Nanobody substitutions at a helix-and-loop surface of a Pseudomonas VOC family protein

The nanobody covered a helix and the neighbouring loops and strands of its target, a VOC family protein from Pseudomonas. This surface mixed acidic side chains with alanines, prolines and aromatic rings.

Target sequence: MIGYVMLGVDDLSKAREFYDPLLAKLGAIPGDWSSERSTFYVSQPGKPMFAITKPYDGEPASAGNGTMVALPCASPALVDDIYAWVLANGASDEGAPGERGGEGSGFYGCYFRDALGNKLCVFNYAA

Starting nanobody: QVQLQESGGGLVQPGGSLRLSCIASGRTSSITIVGWFRQVPGKERTFVSGINWETDTAYYVNSVKGRFTISRDRAKNTVYLQMNSLKPEDTAVYYCAAFSASRRKAYWGQGTQVTVSS

Folding the sequences together gives this model.
């Protein structure tokens, strides 16, 4: 359904100091669509891409109110480690790891914002 | 199940130090991370520092780096938070938390008050 998602950043190289390691923990690395304005993180063929970009209009980037990107994660242990890592690396806390959507939902996730205020979720879903 | 017992809070002047302790008992082999969180009245509880239970890797939010040190005593299943150079904005209730990936749960202590006032 989703081809890629793109979030605005002001300083691409600074943002990559946060996003390169984060996406690597999720199995994604910068791929061929990347340019001096944008980095596209790619996991494998046919999977959605995650991208960060300097805004196309040249204005300062801003976080979209009510926007959040949720990134799937291989295990609940990795959710815990990513939560601690992002907060140690400049993110703002928006919710500690825990079940969401009611008891027995199988959704275990954490929430944070990057330095610009873009909201993200990293989660594991027990099937 | 994991039980957490905190101690070490108190009243201190700016620039002072406190050492918080958190004793973990029960199924501690299930723990992924033990962390310290803090909460001021009217605001959400937020992460301060954590330690990976397997690797002893320490994590700190930027506002406490260089002032706070997290450590643990493996023999006593105790996690410490040494808080130096305390500021009024460090005033909060501090909670110890243990995240258990295998249980998909966080376990929380009862909290200990830290007050930094001039």
């Amino acid at each position: 359904m989703i081809g890629y998602v793109m979030l605005g950043v002001d300083d691409l190289s600074k943002a990559r100091e946060f996003y390169d390691p984060l996406l690597a923990k999720l199995g994604a690395i910068p791929g061929d669509w990347s340019s001096e304005r944008s980095t596209f993180y790619v996991s494998q063929p046919g999977k959605p891409m995650f991208a960060i970009t300097k805004p196309y209009d040249g204005e300062p980037a801003s976080a979209g109110n009510g926007t959040m990107v949720a990134l799937p994660c291989a295990s609940p242990a990795l959710v815990d480690d990513i939560y601690a890592w992002v907060l140690a690396n400049g993110a703002s806390d928006e919710g500690a790891p825990g079940e969401r959507g009611g008891e027995g939902s199988g959704f275990y996730g954490c929430y944070f914002r990057d330095a610009l205020g873009n909201k993200l979720c990293v989660f594991n879903y027990a099937a | 199940q994991v039980q957490l017992q905190e101690s070490g809070g108190g009243l201190v002047q700016p620039g002072g130090s406190l050492r918080l302790s958190c004793i973990a008992s029960g199924r501690t082999s299930s723990i992924t991370i033990v962390g310290w969180f803090r909460q001021v009245p009217g605001k959400e509880r937020t992460f301060v520092s954590g330690i990976n239970w397997e690797t002893d890797t320490a994590y700190y939010v930027n506002s406490v780096k260089g002032r706070f040190t997290i450590s643990r005593d493996r023999a006593k299943n105790t996690v410490y938070l040494q808080m130096n150079s305390l500021k009024p904005e460090d005033t909060a209730v501090y909670y110890c938390a243990a995240f258990s990936a295998s249980r998909r749960k966080a376990y929380w202590g009862q909290g200990t008050q830290v007050t930094v006032s001039s």

All structures and binding effects here were computed, and experiments would be needed to confirm them. Residues are numbered sequentially along each chain, without an antibody numbering scheme, and every substitution was in the binder.

1. Ala101Tyr and Arg104Val, both in CDR3, greatly underperformed the starting design in silico. Binder Ala101 had rested against target Pro76 and Ala77, while binder Arg104 had lain on target Tyr108 and hydrogen-bonded to Asn124. The mutant could not be placed reliably. Tyrosine may have crowded the helix, and valine lacked arginine's reach and hydrogen-bond donors, but the two effects could not be separated.

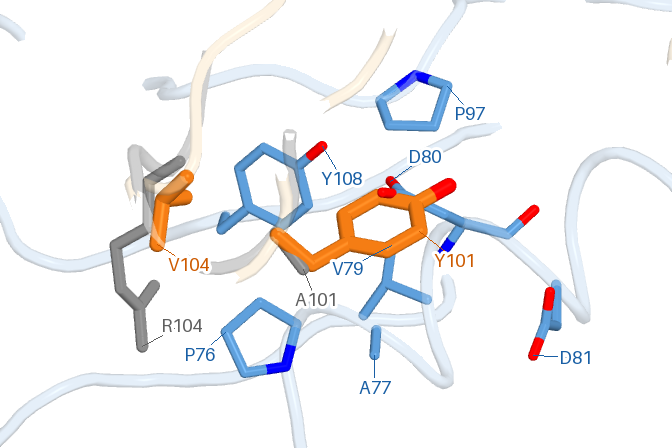
Ala101Tyr and Arg104Val overlaid on the earlier pose near target Pro76, Ala77 and Tyr108, with old side chains gray, new ones orange and target residues blue. These views use one predicted model apiece and draw its polar contacts as dashes; only those that persist from model to model count as bonds in the text.

2. Phe99Val with Arg104Val was predicted to diminish binding sharply, so the starting design was retained. Binder Phe99, in CDR3, had spanned target Asp80, Ala96 and Pro97. No dependable pose emerged, but two short valines plausibly left both that patch and target Tyr108 poorly covered.

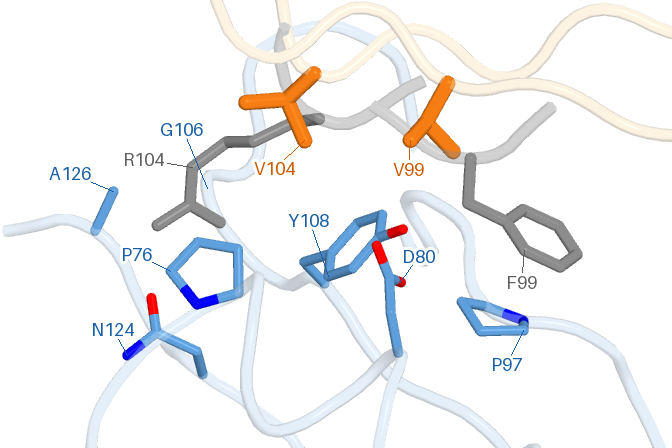
Phe99Val and Arg104Val overlaid on the earlier pose near target Asp80, Pro97, Tyr108 and Asn124.

3. Thr32His, Phe99Leu and Ala101Ser together far outperformed the start in silico and were carried forward. In CDR1, His32 kept threonine's packing on target Ala77 and Asp80 and its hydrogen bond to Asp80, and added a bond to target Asp81, which lost its bond to binder Asn52. Leu99 still touched target Asp80 and Pro97, though no longer Ala96, and Ser101 stayed against target Pro76 and Ala77. Elsewhere, binder Thr46 reached target Asp93, and binder Arg104 reached target Ala126. The more flexible leucine may have let CDR3 settle better, although no single substitution could be credited.

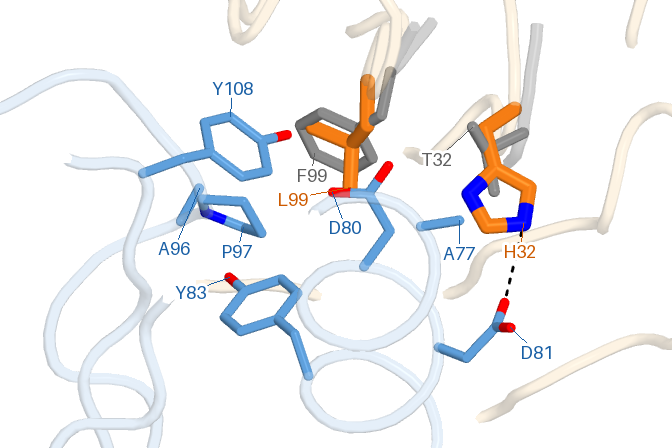
Thr32His and Phe99Leu beside target Ala77, Asp80, Asp81, Ala96 and Pro97.

4. His32Thr and Ala106Ser left the mutant about level by the score with the best design so far, and were not kept. Thr32 held on to target Asp80, while the hydrogen bond to target Asp81 passed back to binder Asn52. In CDR3, Ala106 had only grazed target Pro97, and serine made no lasting contact. The binder's framework lost packing on target Tyr83, Asp93 and Ala96 but gained it on Ala88. The tie suggested that histidine had not been essential to the preceding gain.

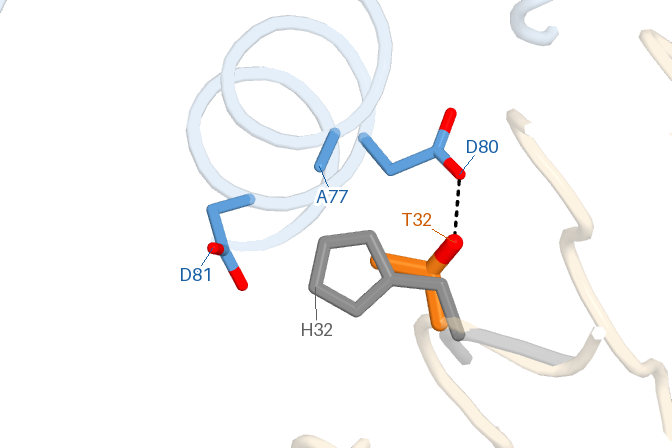
His32Thr beside target Ala77, Asp80 and Asp81.

5. Leu99Lys with Ser101Val was far inferior by the score and was dropped. Lys99 formed a salt bridge with target Asp80 and a hydrogen bond to Tyr108, but gave up leucine's contact with target Pro97. Val101 lost serine's packing on target Pro76 and Ala77. Target Asp80 also lost its hydrogen bond to binder His32 and its contact with binder Ile33. The new charge pair apparently could not make up for the interactions lost around it.

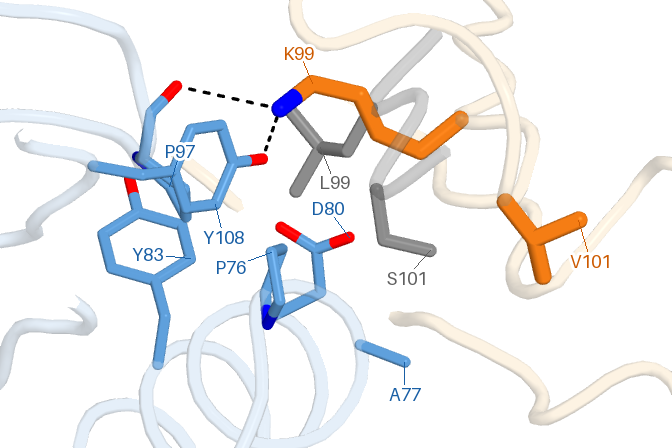
Leu99Lys and Ser101Val among target Pro76, Ala77, Asp80, Pro97 and Tyr108.

6. The mutant carrying His32Thr, Trp53His, Leu99Ile and Ser102Ala underperformed heavily in silico and was set aside. Its placement on the target was uncertain. Binder Trp53 in CDR2 and Ser102 in CDR3 had made no persistent contacts, and threonine had already been tolerated at position 32. Suspicion therefore fell on Ile99, whose branch next to the backbone might have fitted poorly between target Asp80 and Pro97.

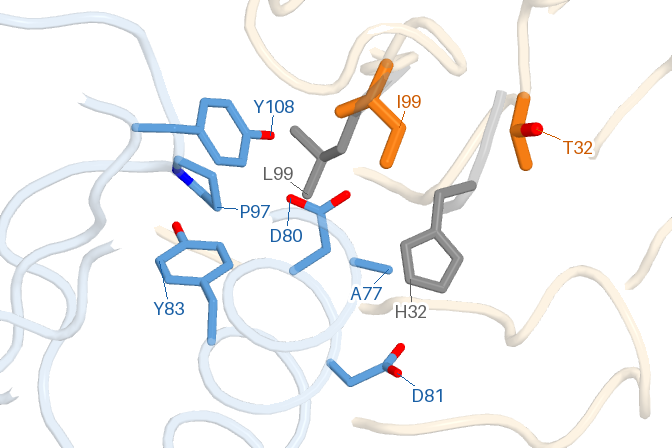
His32Thr and Leu99Ile overlaid on the earlier pose near target Ala77, Asp80, Asp81 and Pro97.

7. Combining His32Tyr, Leu99Ile, Ser100Thr and Ser101Arg was predicted to diminish binding greatly, leaving the best design so far unchanged. Binder Ser100 had only brushed target Asp80 and Tyr108, whereas binder His32 and Ser101 had sat directly against the helix. Tyrosine and arginine may have been too bulky there, but isoleucine was again present, and no trustworthy pose was available to decide between them.

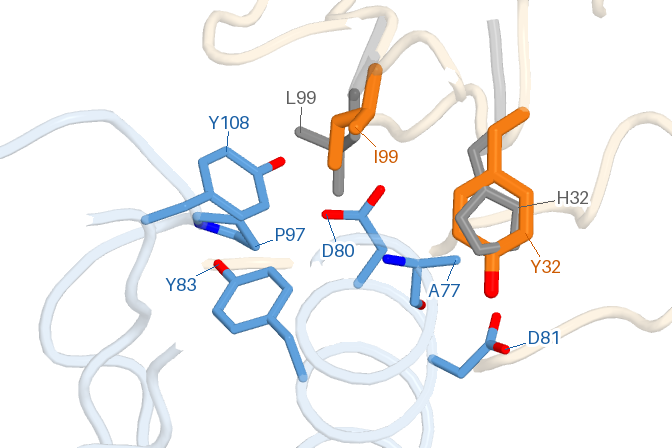
His32Tyr and Leu99Ile overlaid on the earlier pose near target Ala77, Asp80, Asp81 and Pro97.

8. His32Thr, Ile33Val, Trp53Phe and Arg103Leu gave a mutant that was superior by the score and became the best design so far. Thr32 kept the hydrogen bond to target Asp80, and binder Asn52 took over the one to target Asp81. Val33, in CDR1, leaned on target Asp80 as isoleucine had. Binder positions 53 and 103 had no stable target contact before or after. In the binder's framework, Phe37 traded target Ala96 for Leu87, Phe47 traded target Tyr83 for Ala88, and Thr46 left target Asp93. This suggested a small reseating along the helix, without showing which substitution helped.

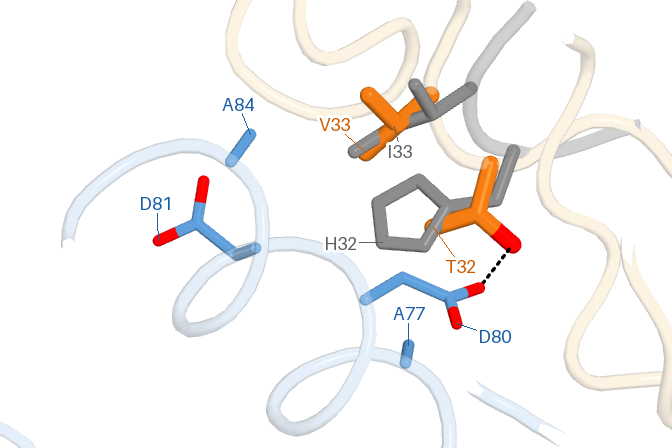
His32Thr and Ile33Val beside target Ala77, Asp80, Asp81 and Ala84.

9. With Asn52His and Leu99Ser, the nanobody underperformed by a wide margin in silico, and neither was retained. Binder Asn52, in CDR2, had hydrogen-bonded to target Asp81, and Leu99 had by now nestled against target Asp80, Tyr83 and Pro97. The mutant had no convincing pose. Serine was probably too small and polar to replace leucine, and histidine may not have matched asparagine's bonding geometry.

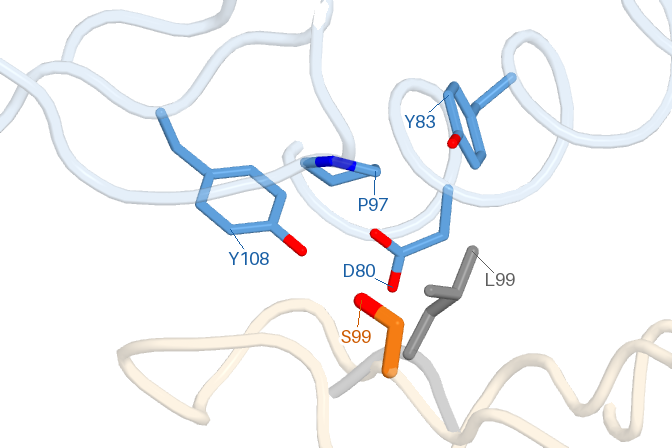
Leu99Ser overlaid on the earlier pose near target Asp80, Tyr83, Pro97 and Tyr108.

10. Ala58Leu in CDR2 and Ser102Ala in CDR3 were predicted to boost binding, and both were carried forward. Neither position touched the target consistently, before or after. Binder Tyr59, next to the new leucine, gained packing on target Ala88 and lost packing on Asp81. An indirect effect on loop shape was possible, but the contacts did not clearly explain the gain.

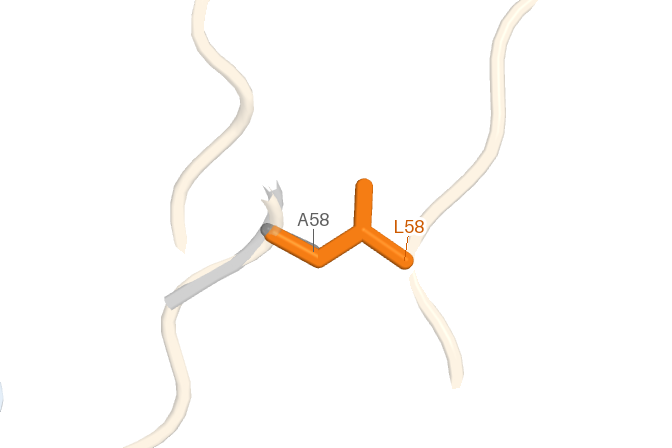
Ala58Leu, with no target residue close enough to be drawn.

11. Asn52Ile paired with Leu99Gln was much inferior by the score and was discarded. Isoleucine's side chain could not reproduce asparagine's hydrogen bond to target Asp81, and glutamine put a polar amide where leucine had met the rings of target Tyr83 and Pro97. Either could have been costly, though the modelled complex was too uncertain to show the new contacts.

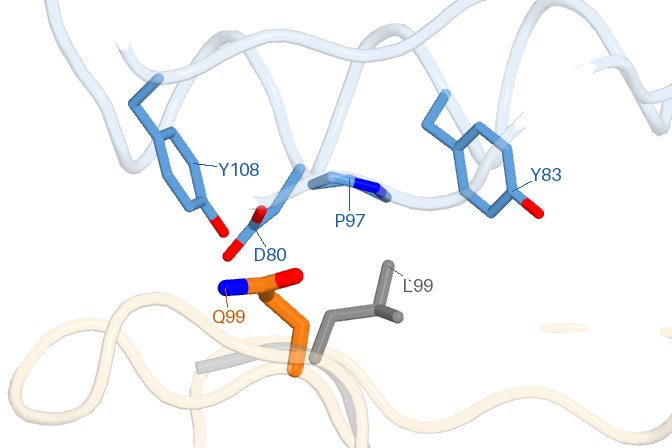
Leu99Gln overlaid on the earlier pose near target Asp80, Tyr83 and Pro97.

12. Tyr59Ser, Leu99Ile and Lys105Arg were predicted to diminish binding severely and were not adopted. Binder Tyr59, in CDR2, had hydrogen-bonded to target Asp81 while covering Ala84, Trp85 and Ala88, a span beyond serine's reach. Binder Lys105, in CDR3, had only skimmed target Pro97, Gly98 and Tyr108. With no reliable pose to inspect, the missing ring and the recurring Ile99 seemed the likelier causes.

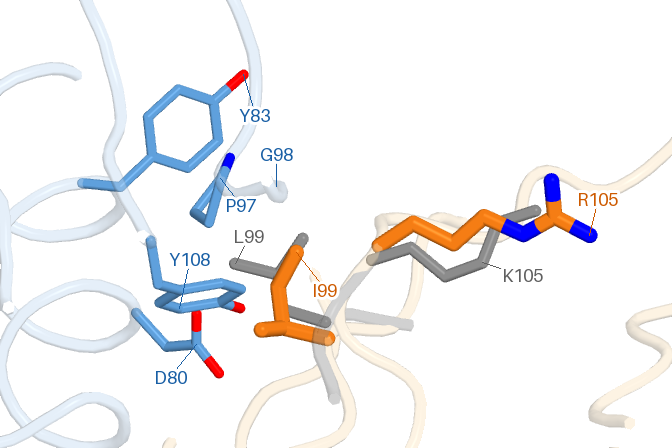
Leu99Ile and Lys105Arg overlaid on the earlier pose near target Tyr83, Pro97, Gly98 and Tyr108.

13. Val33Leu, Glu54Asp, Ser101Gln and Arg104Lys strongly underperformed in silico, so the best design so far stood. In that design, binder Ser101 lay against target Pro76 and Tyr108, with a backbone hydrogen bond to target Asp80. Binder Arg104 rested on target Glu99 and Tyr108, held Glu99 through a salt bridge and a bond between backbones, and hydrogen-bonded to the backbone of target Gly106. Lysine kept the charge but lacked arginine's flat array of donors. Glutamine may have crowded its site, as may Leu33 beside target Asp80, whereas binder Glu54 had scarcely reached target Ala77. The mutant's own contacts could not be established.

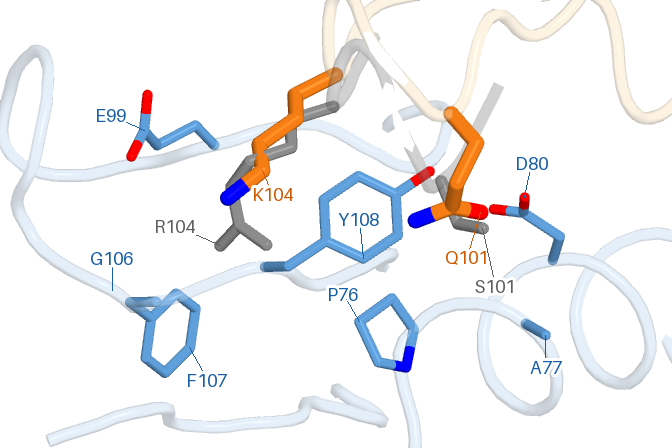
Ser101Gln and Arg104Lys near target Pro76, Asp80, Glu99, Gly106 and Tyr108.

14. The mutant with Leu99Gly, Ser101Arg and Arg104Tyr was far inferior by the score and went no further. It had no well-defined placement. Glycine removed the side chain that had met target Tyr83 and Pro97, arginine added bulk near target Pro76, and tyrosine could not form the salt bridge to target Glu99. Any of these might have unseated CDR3.

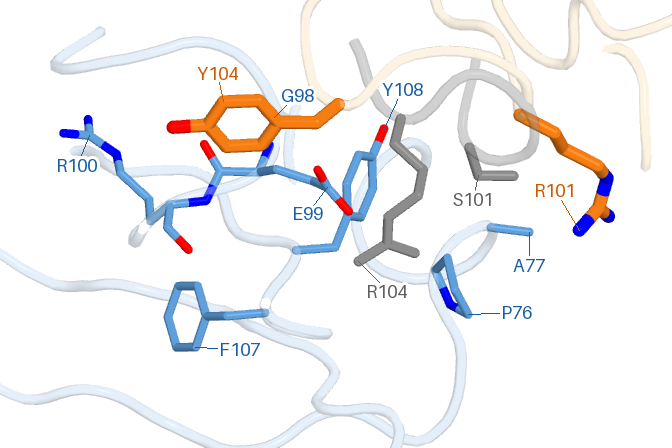
Ser101Arg and Arg104Tyr overlaid on the earlier pose near target Pro76, Ala77, Glu99 and Tyr108.

15. Glu54Trp, Leu99Val and Arg104Lys were predicted to diminish binding steeply and were rejected. Tryptophan added a large ring at the edge of the interface near target Ala77. Valine may have fallen short of target Tyr83 and Pro97, and lysine may have failed to link target Glu99 and Gly106 as arginine had. These remained inferences, since no credible pose was obtained.

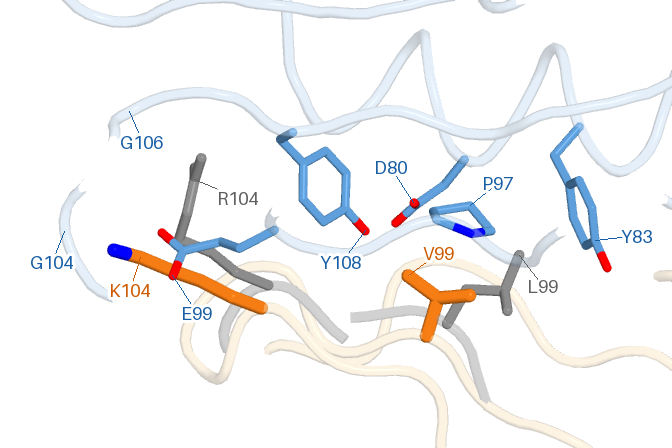
Leu99Val and Arg104Lys overlaid on the earlier pose near target Tyr83, Pro97, Glu99, Gly106 and Tyr108.

The best design overall was mutant 10, which far outperformed the start in silico and had a confidently predicted interface. It carried Ile33Val, Trp53Phe, Ala58Leu, Phe99Leu, Ala101Ser, Ser102Ala and Arg103Leu, with position 32 back at threonine.

Final nanobody: QVQLQESGGGLVQPGGSLRLSCIASGRTSSITVVGWFRQVPGKERTFVSGINFETDTLYYVNSVKGRFTISRDRAKNTVYLQMNSLKPEDTAVYYCAALSSALRKAYWGQGTQVTVSS

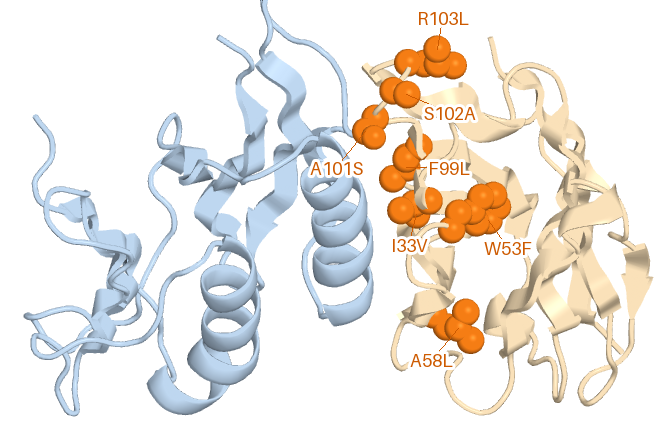
The whole final complex, with the target pale blue, the binder pale orange and side chains that differ from the start shown as orange spheres.

Against this target, the predictions favored neutral hydrogen-bond donors around the helix's acidic residues, flanked by nonpolar packing. Target Asp80 was served by threonine or histidine at binder position 32 and valine or isoleucine at 33. Target Asp81 was served by binder Asn52 and Tyr59, whose ring also covered target Ala84, Trp85 and Ala88. The binder's framework residues Phe37 and Phe47 completed the cover over target Tyr83, Leu87 and Ala88.

In CDR3, the predictions favored leucine at 99 against target Tyr83 and Pro97, a small serine or alanine at 101 beside target Pro76, and arginine at 104 for target Glu99, Gly106 and Tyr108. They disfavored mutants with beta-branched or polar residues or glycine at 99, larger residues at 101, or replacements for binder Asn52, Tyr59 or Arg104, even lysine for the arginine. Because these substitutions always came with others, each preference remained an inference from the combinations tried.